A helical surface that mixes aromatic rings with charged side chains poses a double problem: a partner must cover the rings while leaving the charges paired or exposed to water. Such a site, on fungal NADH dehydrogenase [ubiquinone] 1 beta subcomplex subunit 7, was the target for a two-helix minibinder of 64 residues. All structures and outcomes described here were computed predictions, untested by experiment.

Target sequence: MTAEDPFQEPEMKMTQQQMMEYRVPLEVRDYCAHLTIPLNRCRRDNYFLPWTCKHEKHEYELCQYSDFVRRINMHKAKKRQEREEARGE

Starting binder: DDDDDIDFDEGKEIARKMFEAYDKLDELLENGDYELAAKYLELYEEYHDKWTKFLRKAAKVLDN

Each round mutated the reference, meaning the best design so far, and was judged against it. Mutations always refer to the binder.

Round 1 combined F19M/D26E in the first helix, and the variant ranked worse. Phe19 had packed against the target's Glu61, Leu62 and Tyr65, while Asp26 formed a salt bridge with its Lys54. The variant could not be placed reliably, so either the lost ring or the longer acid might have been responsible.

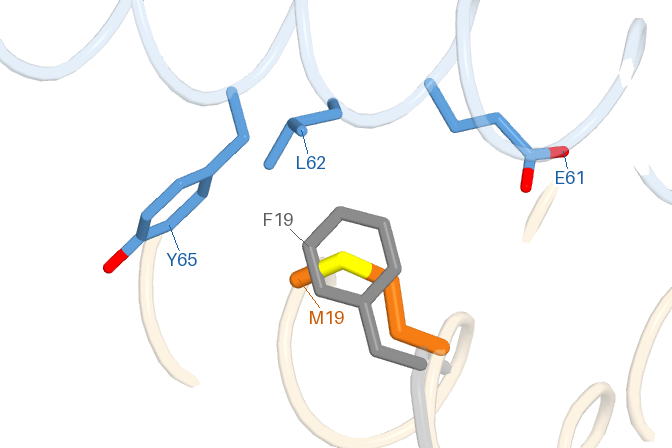
F19M, with the old side chain in gray, the new in orange, and target Glu61, Leu62 and Tyr65 in blue. The close-ups each come from a single predicted structure, whose polar contacts are dashed; the text goes by what most predictions agree on, which may be fewer bonds.

With G11A in round 2, the modelled interaction got weaker. Gly11, in the first helix, had only grazed target Phe68, and the alanine variant had no dependable binding geometry. There may have been too little room for even a methyl group.

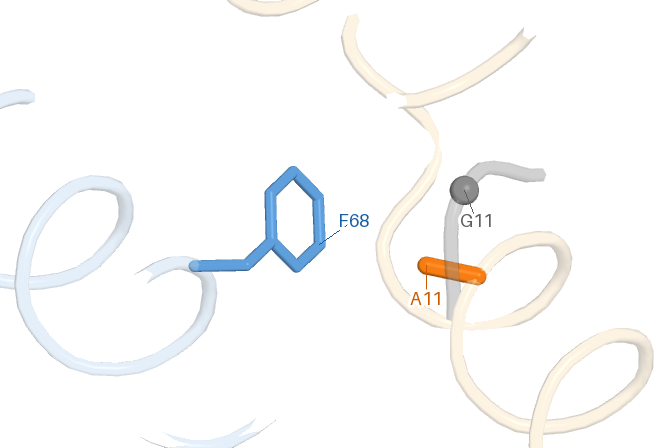
G11A beside target Phe68.

Round 3 introduced F8L/D63R, which was expected to reduce affinity. Phe8 in the first helix had touched target Phe68, Ile72 and His75, and Asp63 in the second had paired with target Arg71. The new contacts were uncertain, but reduced packing and repulsion between arginines were both plausible costs.

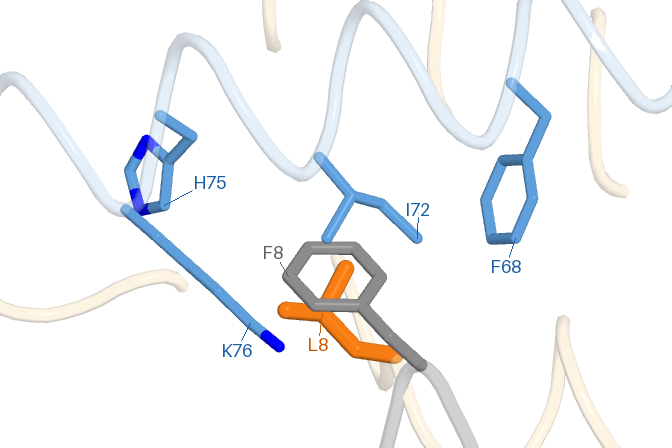
F8L with target Phe68, Ile72, His75 and Lys76.

F19A/Y22L scored below the reference in round 4. Tyr22 had rested against target Lys54 and His58 and hydrogen-bonded to the lysine's backbone. No convincing complex emerged, perhaps because removing this ring along with Phe19 stripped much of the first helix's binding face.

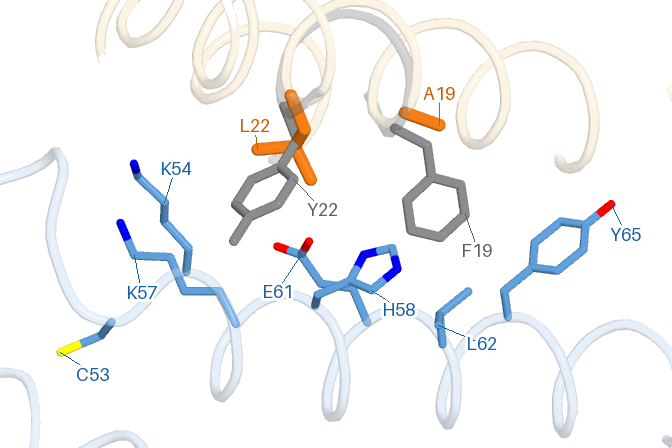
F19A/Y22L laid onto the earlier design's pose, near target Lys54, His58, Glu61, Leu62 and Tyr65.

The round 5 variant, Y22P/L62M, was expected to be a weaker binder. The binder's Leu62, late in the second helix, had lain against target Arg71 and His75. The variant's placement was unresolved. Proline lacks a backbone hydrogen-bond donor and may have distorted the first helix, although its effect could not be separated from the methionine's.

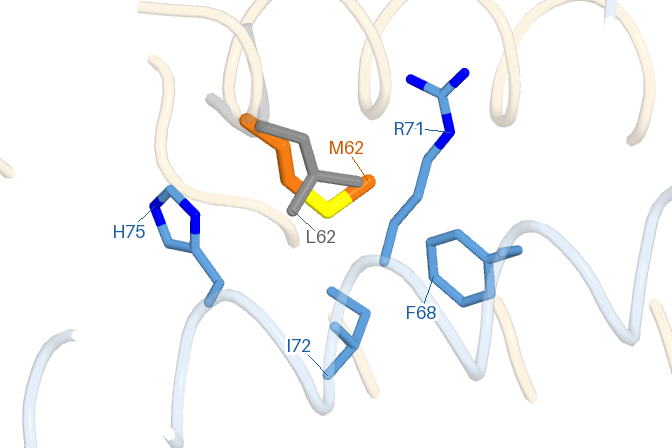
L62M with target Phe68, Arg71, Ile72 and His75.

In round 6, D26E/L55E ranked worse. Leu55 in the second helix had packed against target Gln64 and Phe68, and the variant gave no trustworthy arrangement. A carboxylate is costly to bury beside a phenyl ring, but lengthening the acid that paired with target Lys54 might also have contributed.

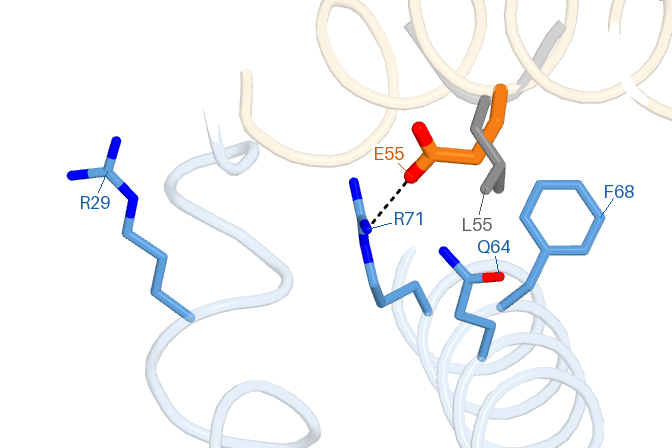
L55E with target Arg29, Gln64, Phe68 and Arg71.

Round 7 tested L29I, and the ranking stayed about the same. Both isomers contacted target Lys54 from the first helix. Binder Tyr22 lost its hydrogen bond, while Leu25 reached target Lys54 and Glu45 paired with target Lys57. These shifts apparently balanced, and the mutation was not kept.

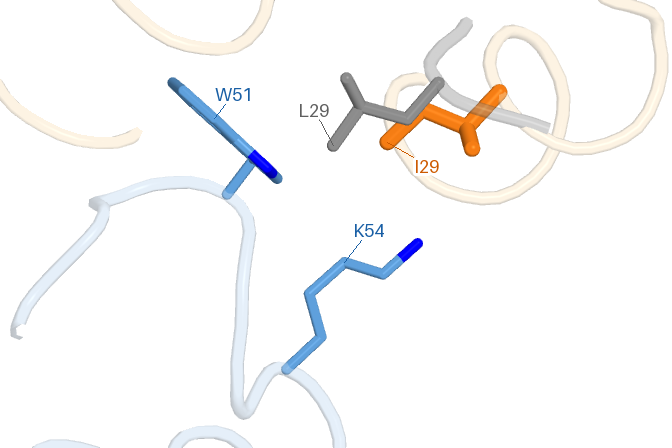
L29I beside target Trp51 and Lys54.

R56Y, in round 8, scored about level with the reference. Arg56 in the second helix had no persistent partner, and tyrosine merely brushed target Glu27, suggesting a peripheral position. The arginine stayed.

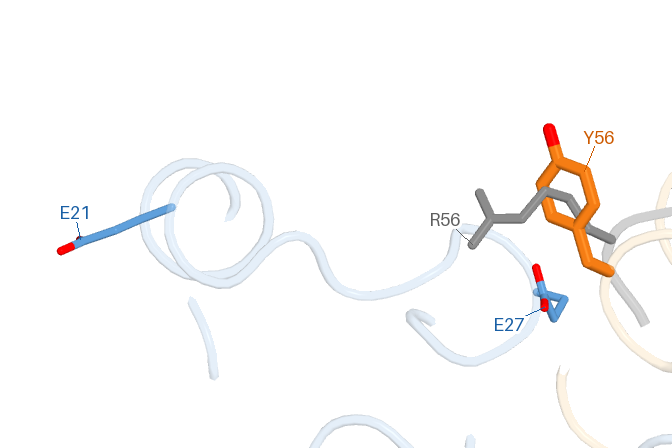
R56Y with target Glu21 and Glu27.

Round 9 brought F19L/D26N, and the modelled interaction got weaker. Leucine offered less surface than the ring that had met target Tyr65, and neutral asparagine could not form a salt bridge with target Lys54. Without a credible bound structure, either explanation remained possible.

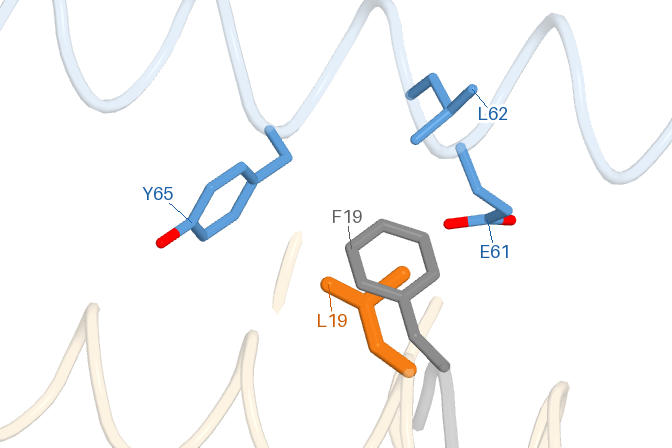
F19L with target Glu61, Leu62 and Tyr65.

In round 10, Y22H/F54Y ranked better and became the reference. His22 preserved the packing against target Lys54 and His58 and the hydrogen bond to the lysine's backbone. Tyr54, in the second helix, met target Phe68 as phenylalanine had, and binder Leu41 gained contact with target Trp51. Both mutated positions stayed aromatic, but their unchanged contacts did not explain the gain.

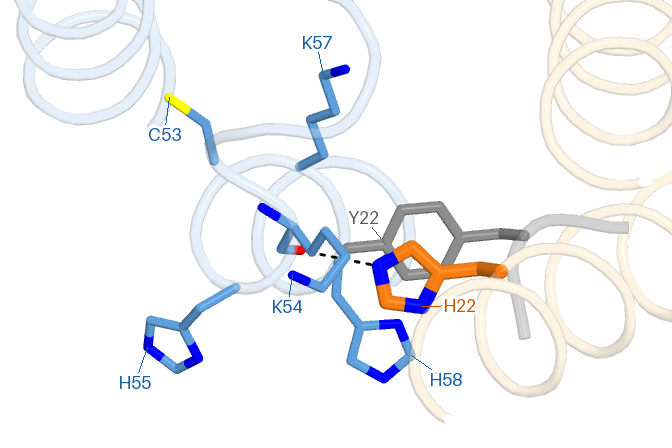
Y22H with target Lys54, His55, Lys57 and His58.

D1E/L55A scored far below the new reference in round 11. Asp1, in the binder's terminal loop, had formed a salt bridge with target Arg83, and Leu55 had covered target Gln64 and Phe68. The variant had no well-defined placement. Alanine was probably too short to replace leucine, though the terminal mutation could have shared the blame.

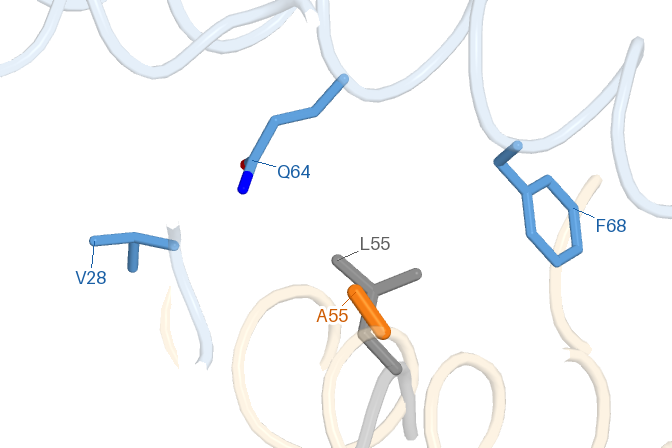
L55A with target Val28, Gln64 and Phe68.

Round 12 made the reversion H22Y, leaving predicted affinity about unchanged. Tyrosine packed against target Lys54 and His58 without the backbone hydrogen bond, and binder Glu45 paired with target Lys57. Because this variant differed from the start only by F54Y, it pointed to that mutation as the likelier source of the gain in round 10. The reference kept His22.

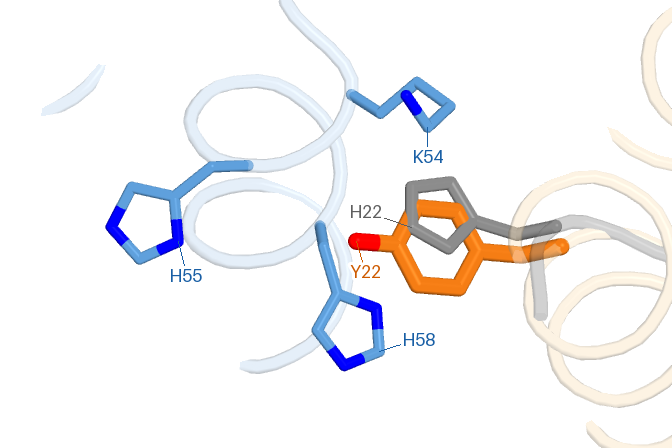
H22Y with target Lys54, His55 and His58.

In round 13, F8Q/F19V was expected to reduce affinity sharply. Phe8 had covered the target patch around Ile72, while Phe19 had spanned target His58, Glu61, Leu62 and Tyr65. No reliable complex was obtained, and a polar amide and a short branched side chain were presumably poor substitutes for these rings.

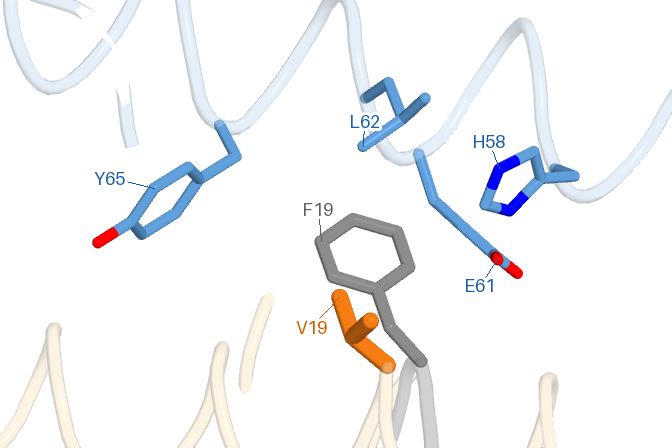
F19V with target His58, Glu61, Leu62 and Tyr65.

Round 14 paired F8L/L41N, which ranked far worse. Leu41 in the second helix had leaned on target Pro50 and Trp51, at the opposite end of the interface from Phe8. Disturbing both ends at once might explain why the binder lacked a settled position.

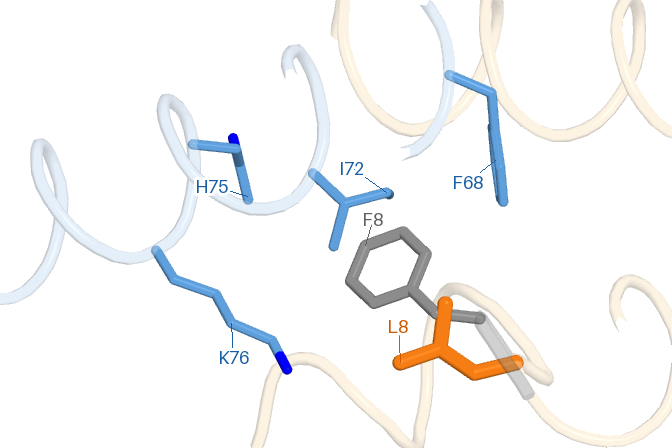
F8L near target Phe68, Ile72, His75 and Lys76.

With L55S in round 15, the modelled interaction got weaker. Serine maintained neither of leucine's contacts, with target Gln64 and Phe68, and binder His22 stopped packing against target Lys54. This single mutation supported what rounds 6 and 11 had suggested, that position 55 needed nonpolar bulk.

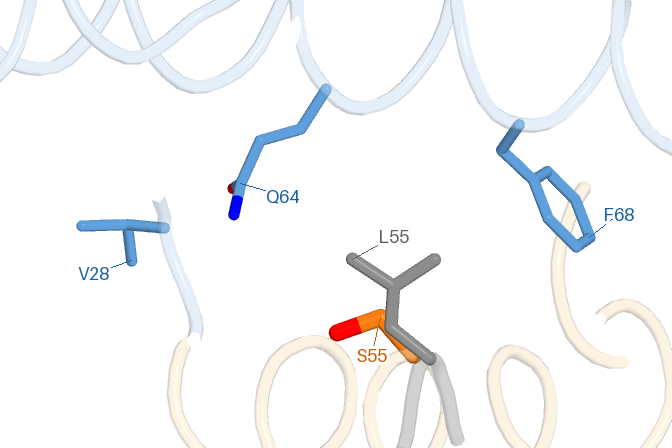
L55S with target Val28, Gln64 and Phe68.

The round 16 variant, D7L/L41D, was expected to be a stronger binder and became the reference. Position 7, in the first helix, made no lasting target contact before or after. Asp41 stayed against target Trp51 and added a hydrogen bond to its backbone, where leucine had offered only packing against that residue and Pro50.

Elsewhere, binder Asp5 paired with target Lys76, Leu25 reached target Trp51, and the His22 hydrogen bond moved from the backbone of target Lys54 to its side chain. Binder Phe8 and Lys12 lost contact with target Phe68 and Tyr65, respectively. A carboxylate accepting a bond from an exposed backbone amide offered a plausible reason for the gain, but neither mutation was tested alone.

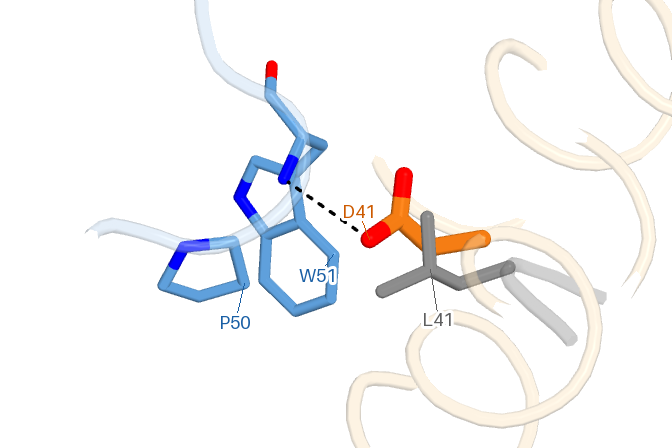
L41D beside target Pro50 and Trp51.

In round 17, A15L/Y34F scored far below the reference. Ala15 in the first helix had sat against target Tyr65, and Tyr34 in the second against target Trp51. The new contacts could not be established. Leucine may have overfilled a space suited to a methyl group, although the lost hydroxyl could also have mattered.

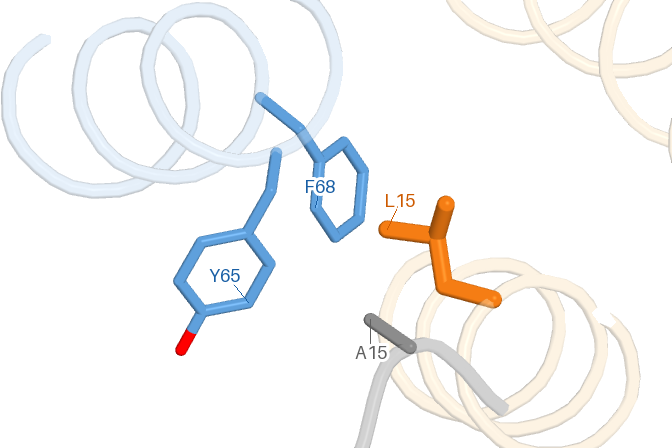
A15L with target Tyr65 and Phe68.

Round 18 introduced M18N/L62H, and the modelled interaction got much weaker. In the first helix, Asn18 hydrogen-bonded to target Glu61, where methionine had packed. His62 held none of leucine's contacts with target Phe68, Arg71, Ile72 and His75. Target Lys76 also lost its salt bridge with binder Asp5 and lay near the like charge of binder Lys12. The new hydrogen bond apparently could not offset the lost packing and poorer charge pairing.

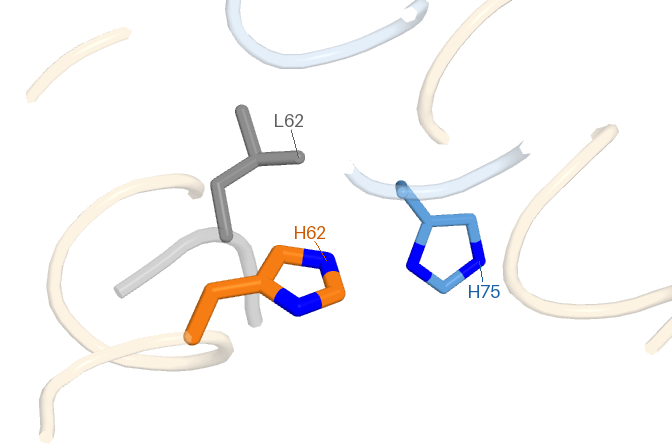
L62H near target His75, with the old binder laid onto the new pose.

Y44S, in round 19, was expected to enhance affinity and was carried forward. Tyr44 in the second helix had packed against target Lys57 and Glu61 and hydrogen-bonded to the glutamate. Serine instead made side-chain and backbone hydrogen bonds with target Lys57. Binder His48 gained packing against target Lys57 and Tyr60, while His22 lost its bond to target Lys54. Removing the large ring may have let His48, one helical turn away, settle onto the target.

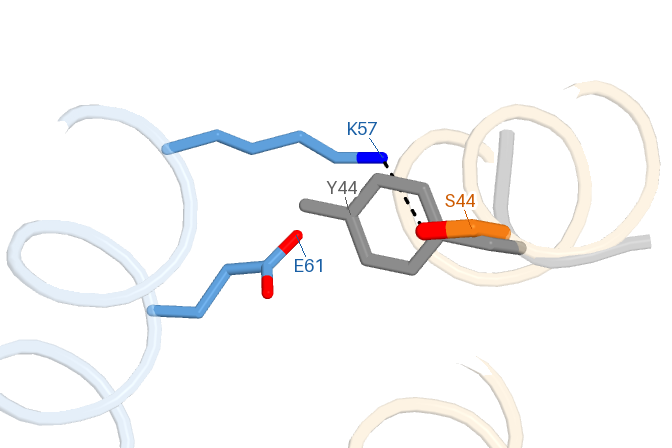
Y44S with target Lys57 and Glu61.

The best design overall carried D7L/Y22H/L41D/Y44S/F54Y. It ranked far better than the start, and its interface was predicted with confidence.

Final binder: DDDDDILFDEGKEIARKMFEAHDKLDELLENGDYELAAKYDELSEEYHDKWTKYLRKAAKVLDN

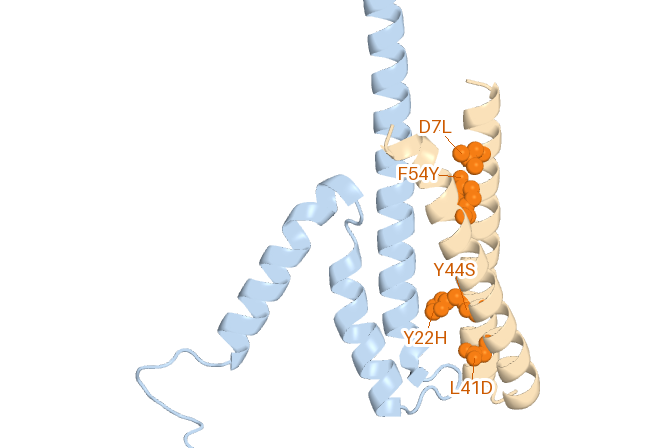
The whole final complex, with the target in pale blue, the binder in pale orange, and side chains that differ from the start as orange spheres.

The predictions favored a binder that covered the target's helical face from His58 to His75 with large, mostly nonpolar side chains. On the binder, these were aromatic rings at positions 8, 19, 51 and 54, with tyrosine apparently preferred at 54, and leucines at 55 and 62. The case for Leu55 was direct, whereas Phe8, Phe19 and Leu62 were changed only in double mutants and binder Trp51 was never varied. Small residues seemed to suit positions 11 and 15, opposite the target's rings, and either histidine or tyrosine served at 22.

Around this core, the predictions favored short polar side chains: Asp41 at the backbone of target Trp51, Ser44 at target Lys57, and aspartates at binder positions 5, 26 and 63 facing target Lys76, Lys54 and Arg71. They disfavored designs that shrank the core side chains or replaced them with strongly polar ones, crowded the small positions, put proline in the first helix, or set a positive charge opposite the target's basic residues.